Target, a SiaC family regulatory phosphoprotein domain-containing protein from Bacteroidota: MGYLKIDATEDSPEVLLDADLSIFQIMGNSTPEDVNQVYKPIIDWLETDGSHLDHCQCKLFFRYLSSSSHHMVFNMLRKLNSMHNRGRKLTIEWAYENIDDDMLRLGLDFSSILEIPFEFSPRN

Starting nanobody, numbered sequentially along its chain: QVQLVESGGGLVRTGGSLRLSCAASGSIKLSLAVKWYRQAPGLQREWIATILIVLPDQYASSVEGRFTGSRENEETVYLYLNNLEPEDTAVYYCEVRDYRTKESYWGQGTQVTVSS

Structure prediction before any mutation:
């Protein structure tokens, strides 16, 4: 049983995680006052109830990311990267609005630091 | 077609400095992290730096504090080599990856030689 659902707010993304169904999806805005409240549950899930996540394209679509969110998103990606390096079949889909060059550039930087494969998905 | 050219190598004395450049052309000019490697004679190629687009640059411990990267524009990245020592003698390479094709591109390298 590895299920976590968090509804989106104006300042925080929707989160839908299910390790048994190989679902890892985060989308929306990330401009919260406390980034730990958004990302720590996800990172904790990866270490506990979701630690068996496998054969999963992890889908990330951020419309906006605050600078404090960058660090926490990187920490989350490092967890996924570690699982990948230990043999899990995980990939990242980095979706971004087609005109959002800054979001594309951030995803490219993360991809260049990490070994986990990235697919880049422009959205209209 | 992607083409990379490193330049700026040369002979320098211990304690000296050099500026290497990595110039790219073609379809990769919009957003590329640039990785720097070096290969001393008889050794394997060693990663030394990653010059990122928006995040802080990354360095191998062997060069951190002495080498500094900077992005001049969408097609040119510099690597400043300071306080050079004889063990820094190597051919220096840059690499970029085209995120659309997943292909990696390398330059031909530039020789850095540090004399005592």
């Amino acid at each position: 049983m590895g299920y976590l659902k968090i509804d989106a707010t104006e300042d925080s993304p929707e989160v839908l995680l299910d390790a048994d169904l190989s679902i890892f999806q985060i989308m929306g805005n990330s401009t919260p006052e406390d980034v730990n409240q958004v990302y720590k549950p996800i990172i904790d899930w990866l270490e506990t109830d979701g630690s068996h996540l496998d054969h999963c394209q992890c889908k990330l679509f951020f419309r906006y990311l605050s600078s404090s969110s960058h660090h926490m998103v990187f920490n989350m990606l490092r967890k996924l990267n570690s699982m990948h390096n230990r043999g899990r079949k995980l990939t990242i889909e980095w979706a971004y609005e087609n005109i959002d060059d800054d979001m594309l550039r951030l995803g490219l930087d993360f991809s260049s630091i990490l070994e986990i494969p990235f697919e880049f998905s422009p959205r209209n | 077609q992607v083409q990379l050219v490193e330049s700026g190598g040369g002979l320098v004395r211990t304690g000296g400095s050099l500026r290497l450049s990595c110039a790219a052309s073609g379809s990769i000019k919009l957003s590329l992290a640039v990785k720097w490697y070096r290969q001393a004679p008889g050794l394997q190629r060693e990663w030394i730096a990653t010059i990122l687009i928006v995040l802080p640059d990354q360095y191998a411990s062997s060069v951190e504090g002495r080498f500094t990267g900077s992005r001049e524009n969408e097609e040119t990245v510099y690597l400043y080599l300071n306080n050079l020592e004889p063990e820094d003698t190597a051919v220096y390479y840059c690499e970029v990856r085209d995120y659309r094709t997943k292909e990696s591109y390398w330059g031909q390298g530039t020789q850095v030689t540090v004399s005592s």

Nothing here is measured in a lab: the structures are computed, and each effect is judged from the predicted interface.

## Design 1

S31T with L55D is predicted to be severely damaging relative to the template, the best design so far, here the starting nanobody. The variant has no reliable pose. In the template, CDR2 Leu55 lies against target Leu106, Asp109 and Phe110, so aspartate would plausibly bury a charge beside another acid. Neither mutation is kept.

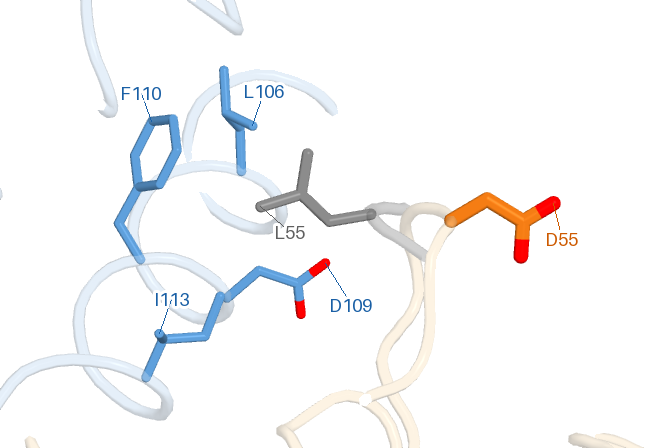
L55D overlaid on the template's pose, with the old side chain gray, the new one orange, and target Leu106, Asp109, Phe110 and Ile113 blue. These views use one predicted model apiece and draw its polar contacts as dashes; a bond that most other predictions lack is treated as absent in the text.

## Design 2

S31V and A33S, both in CDR1, are predicted to be tolerated. Val31 grazes target Leu108, while Ser33 hydrogen-bonds to target Asp109 and Ser112, which alanine only brushed. These bonds bring no clear benefit, perhaps because they replace bonds to water. The template stays.

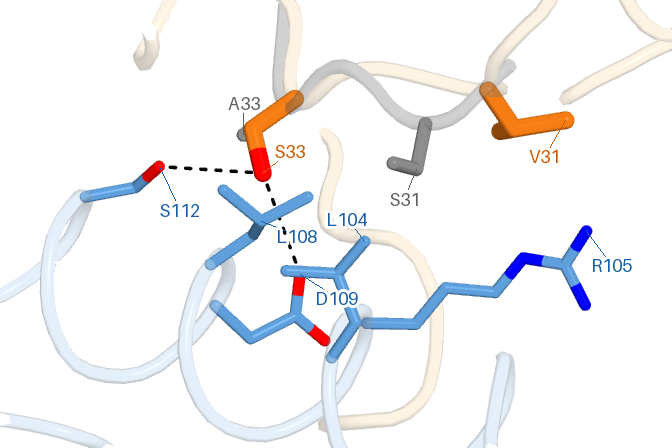
A33S and S31V near target Leu108, Asp109 and Ser112.

## Design 3

K35R with Q58L is expected to make little difference. Arg35 preserves lysine's hydrogen bond to the backbone of target Ser112, and Leu58 rests on target Ile113 as glutamine did. Binder Tyr99 loses target Leu104, and binder Lys102 loses its salt bridge to target Glu119, without evident net cost. Neither mutation is adopted.

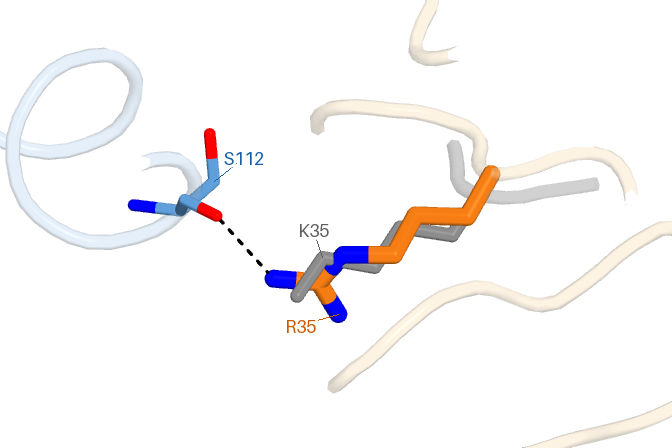
K35R beside target Ser112.

## Design 4

L52R and I53V are expected to hurt badly, and the nanobody cannot be placed with confidence. In the template, Leu52 contacts target Asp109 and Ile113, while Ile53 spans target Arg105, Leu108 and Asp109. A long, charged arginine may fit poorly against this helix, and valine offers less surface, but their effects cannot be separated.

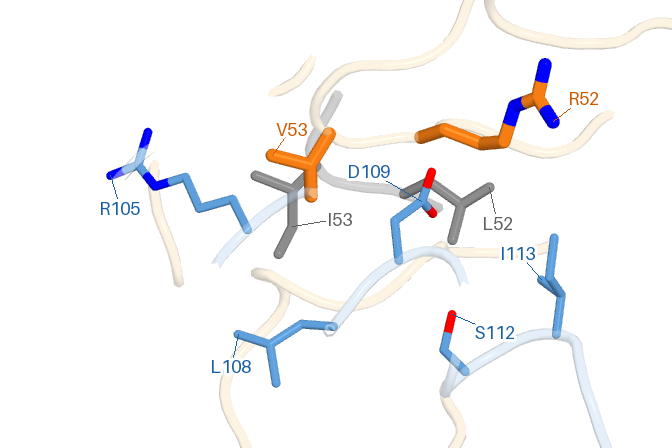
I53V and L52R near target Arg105, Leu108, Asp109 and Ile113.

## Design 5

I53P with K102G is predicted to be very damaging. Pro53 still touches target Asp109 but loses Arg105 and Leu108. Lacking an amide hydrogen, it also gives up the backbone hydrogen bond to Asp109. In CDR3, Gly102 loses lysine's salt bridge to target Glu119 and its bond to the backbone of target Phe118. Either mutation could contribute.

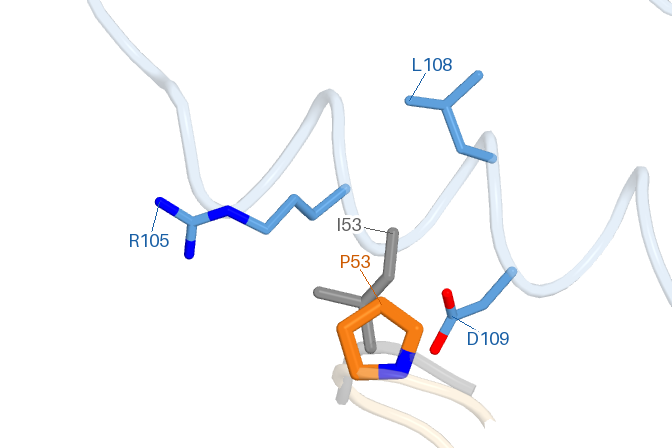
I53P against target Arg105, Leu108 and Asp109.

## Design 6

Q58M and Y99R are expected to hurt. Met58 maintains the contact with target Ile113. Arg99 reaches target Leu108 and Phe120 but, unlike tyrosine, misses Leu104, and binder Lys102 loses its salt bridge. This nonpolar patch probably suits an aromatic ring better than a charged group.

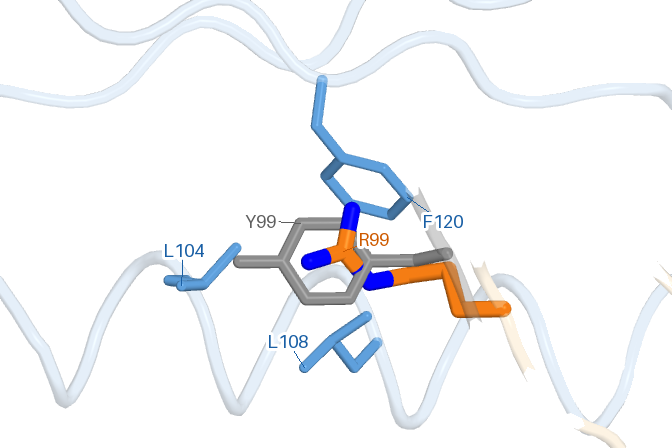
Y99R beside target Leu104, Leu108 and Phe120.

## Design 7

Pairing S31F with Y99L is predicted to be highly damaging. Phe31 only skims target Leu108. Leu99 touches target Leu108 and Ser111 but leaves Leu104 and Phe120, and binder Lys102 again loses its salt bridge. Hydrophobicity alone seems insufficient at position 99, where tyrosine's reach and flat face may matter.

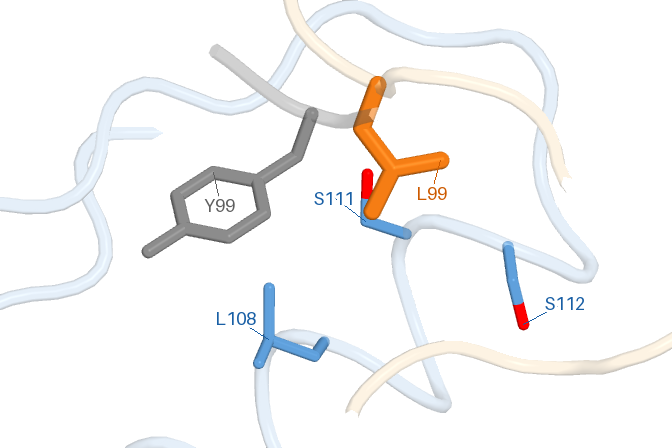
Y99L near target Leu108, Ser111 and Ser112, with the old binder overlaid on the new pose.

## Design 8

I53H and V54D are expected to hurt greatly, although both positions keep their backbone bonds to target Asp109. His53 hydrogen-bonds to target Arg105 but stops packing against Leu108 and Asp109. Asp54 loses valine's contacts with target Arg105 and Leu106 and brings a negative charge close to Asp109, a likely source of repulsion.

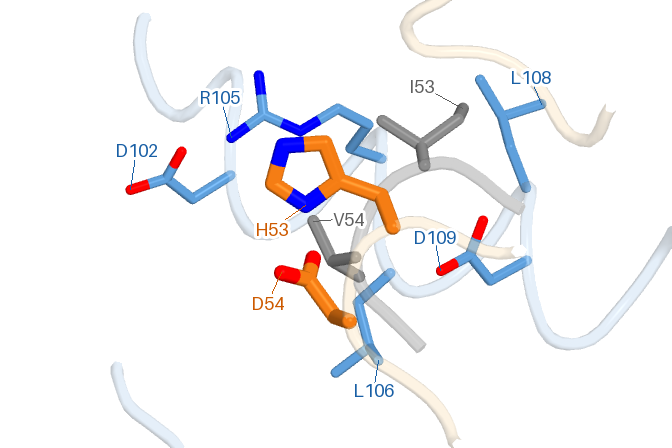
V54D and I53H near target Arg105, Leu106, Leu108 and Asp109.

## Design 9

L52W with I53K is predicted to be severely damaging. No dependable pose emerges, so contacts cannot explain the result. Tryptophan may be too bulky for leucine's place beside target Ile113, and Lys53 could bring a like charge near target Arg105.

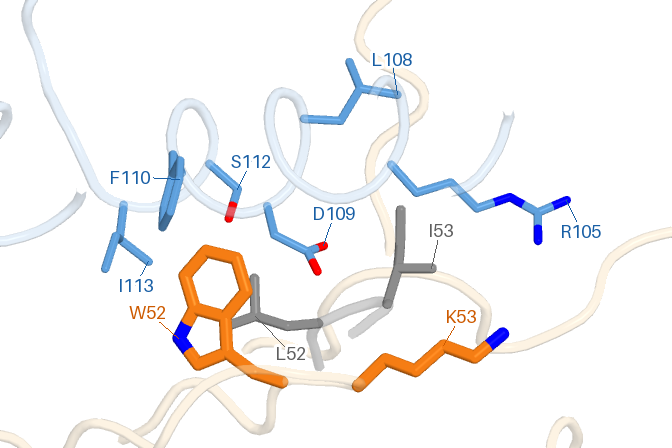
L52W and I53K near target Arg105, Asp109 and Ile113.

## Design 10

Together, L52N and Y99I are expected to hurt badly, again leaving the pose uncertain. Asparagine would remove nonpolar surface facing target Ile113, and isoleucine may be too short to span target Leu104, Leu108 and Phe120. The starting nanobody remains the template.

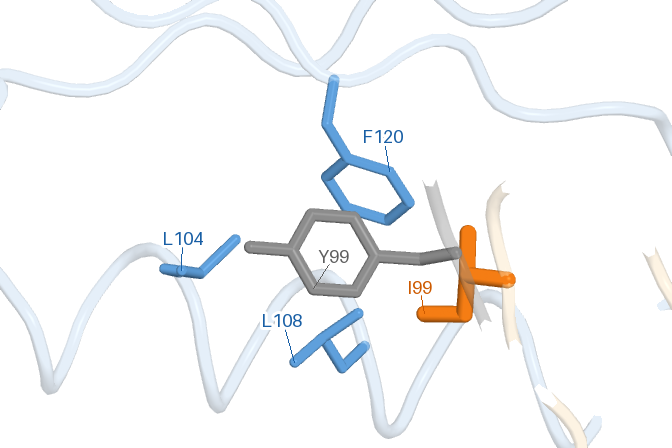
Y99I with target Leu104, Leu108 and Phe120.

## Design 11

L30F and I53L are predicted to be tolerated. Leu53 reproduces isoleucine's packing and backbone bond, suggesting some freedom in side-chain shape here. Phe30 gains a contact with target Leu104, and binder Glu74 forms a salt bridge with target Arg105. These additions yield no clear advantage, and the template is unchanged.

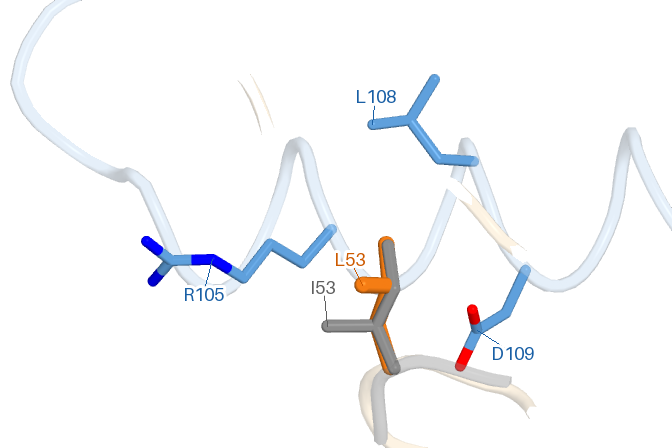
I53L against target Arg105, Leu108 and Asp109.

## Design 12

I53F with L55Y is predicted to be advantageous. Tyr55 retains leucine's contacts and extends to target His70, His71, Phe74 and Ile113, hydrogen-bonding to His71. Phe53 packs against target Arg105 alone, and both backbone bonds to target Asp109 survive.

Tyrosine's large ring and polar tip seem well matched to this mix of nonpolar residues and histidines, though its effect is not isolated. The gain comes despite binder Tyr99 losing target Leu104 and binder Lys102 losing its salt bridge. Both mutations enter the template.

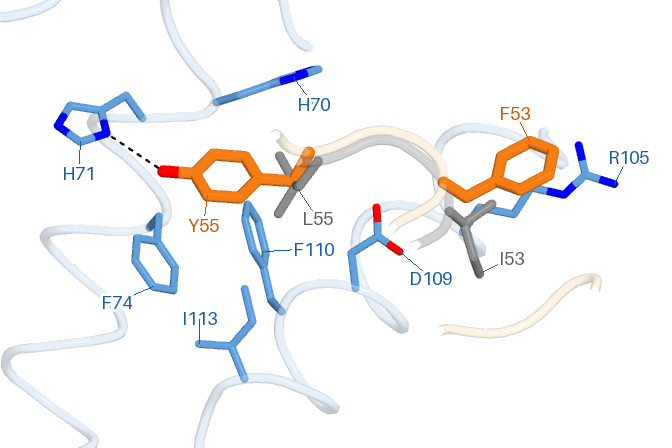
L55Y and I53F among target His70, His71, Phe74, Arg105 and Asp109.

## Design 13

On the new template, Y55M and Y99R are expected to hurt severely. Met55 keeps target Phe74, Leu106, Asp109 and Phe110 but loses His70, Ile113 and His71, including the side-chain hydrogen bond. Arg99 holds target Leu108 but loses Phe120. Y99R also appears in the damaging design 6, so both lost tyrosines may matter.

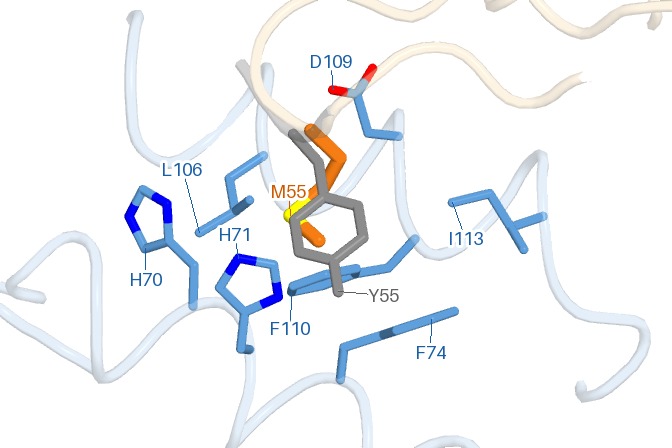
Y55M among target His70, His71, Phe74, Phe110 and Ile113.

## Design 14

A33P and V54I are expected to help. Pro33 sits against target Leu108 and Ser112, where alanine only grazed Ser112. Ile54 keeps valine's contacts and reaches target Asp102 as well. Both add a little nonpolar bulk, plausibly filling space along the helix.

Elsewhere, binder Tyr99 regains target Leu104, and binder Lys102 engages target Glu119 and the Phe118 backbone, while binder Tyr55 loses target Leu106. The template now carries A33P, I53F, V54I and L55Y.

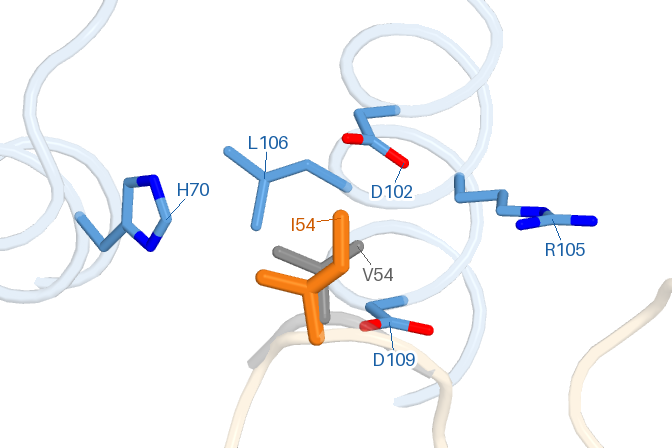
V54I near target Asp102, Arg105, Leu106 and Asp109.

## Design 15

L52K with Q58F is predicted to be very damaging. Lys52 still lies against target Asp109 and Ile113 but forms no salt bridge, and Phe58 touches target Phe74 as well as Ile113. Binder Tyr55 loses target Ile113, and binder Lys102 loses its salt bridge. A partly buried charge at 52, or crowding of Tyr55 by the new ring, could be responsible.

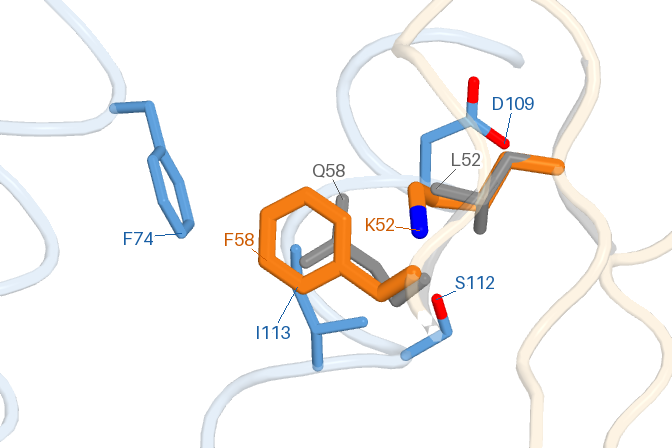
L52K and Q58F near target Phe74, Asp109 and Ile113.

## Design 16

P33N and F53D are expected to hurt greatly, even though Asp53 forms a salt bridge with target Arg105. Asn33 keeps target Ser112 but loses Leu108, and binder Lys35, Ile54 and Tyr99 each lose some packing. The charge pair apparently cannot compensate for the looser nonpolar fit.

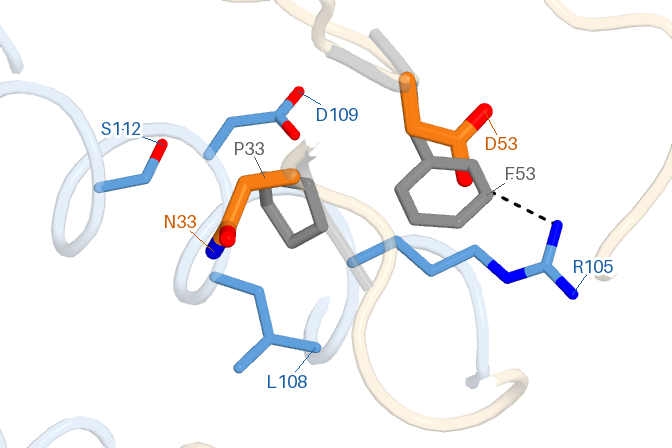
P33N and F53D beside target Arg105, Leu108, Asp109 and Ser112.

## Design 17

Combining P33W with Y99V is predicted to be severely damaging, with no trustworthy pose to inspect. Tryptophan may overfill proline's space beside target Leu108 and Ser112, while valine probably cannot cover the patch that tyrosine does.

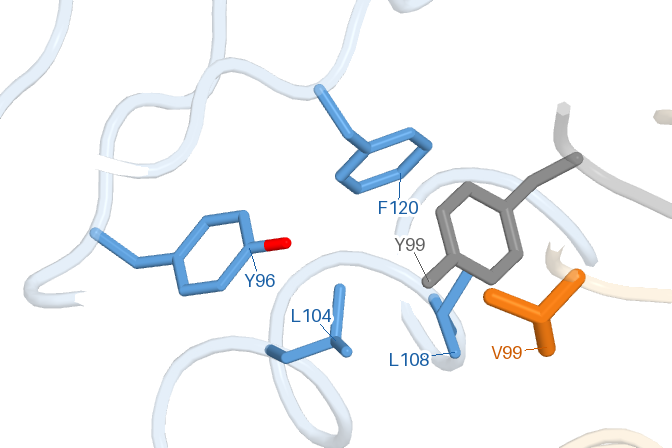
Y99V overlaid on the template's pose, near target Tyr96, Leu104, Leu108 and Phe120.

## Design 18

K35F and F53W are predicted to be tolerated. Trp53 keeps the packing against target Arg105 and the backbone bond to Asp109. Phe35 touches target Ser112 without lysine's hydrogen bond, suggesting that bond is dispensable. Binder Glu74 gains a salt bridge to target Arg105, while binder Lys102 loses its bond to target Phe118. Neither mutation is carried forward.

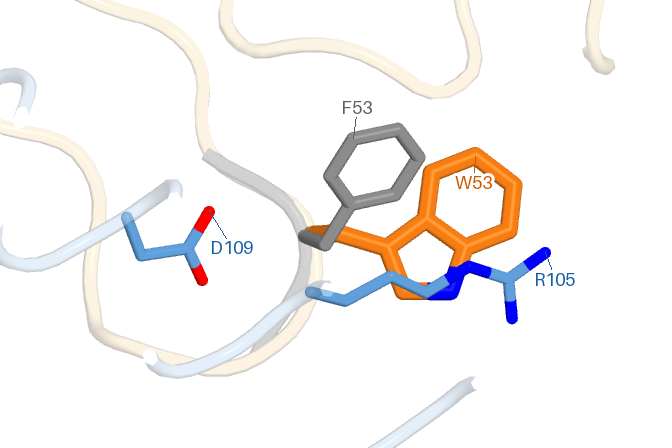
F53W beside target Arg105 and Asp109.

## The best design and what the predictions favor

Design 14, carrying A33P, I53F, V54I and L55Y, is the best overall. Its interface is confidently modelled and is predicted to be far better than the starting one.

Final sequence: QVQLVESGGGLVRTGGSLRLSCAASGSIKLSLPVKWYRQAPGLQREWIATILFIYPDQYASSVEGRFTGSRENEETVYLYLNNLEPEDTAVYYCEVRDYRTKESYWGQGTQVTVSS

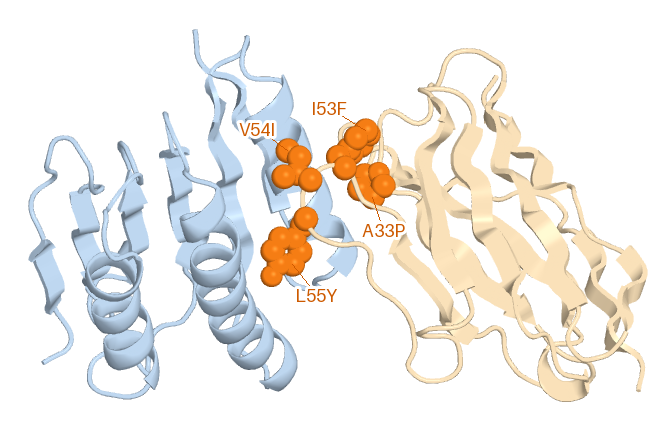
The final complex, with the target pale blue, the binder pale orange and side chains that differ from the start as orange spheres.

The predictions favor a CDR2 whose backbone at positions 53 to 55 hydrogen-bonds to target Asp109, surrounded by largely nonpolar side chains. Leucine is preferred at 52 and isoleucine at 54, while 53 accepts isoleucine, leucine, phenylalanine or tryptophan against target Arg105. Tyrosine is favored at 55, where it reaches target His70, His71 and Phe74.

Outside that loop, the models favor a compact proline at binder position 33, and tyrosine at 99 across target Leu104, Leu108 and Phe120. Binder positions 30, 31, 35 and 58 accept some substitutions, and the salt bridge from binder Lys102 appears optional.

Because the mutations come in pairs, individual preferences are inferences. With that limit, the predictions argue against acids at binder positions 53 to 55, proline at 53, charged, polar or very bulky residues at 52, asparagine or tryptophan at 33, and loss of the aromatic ring at 55 or 99.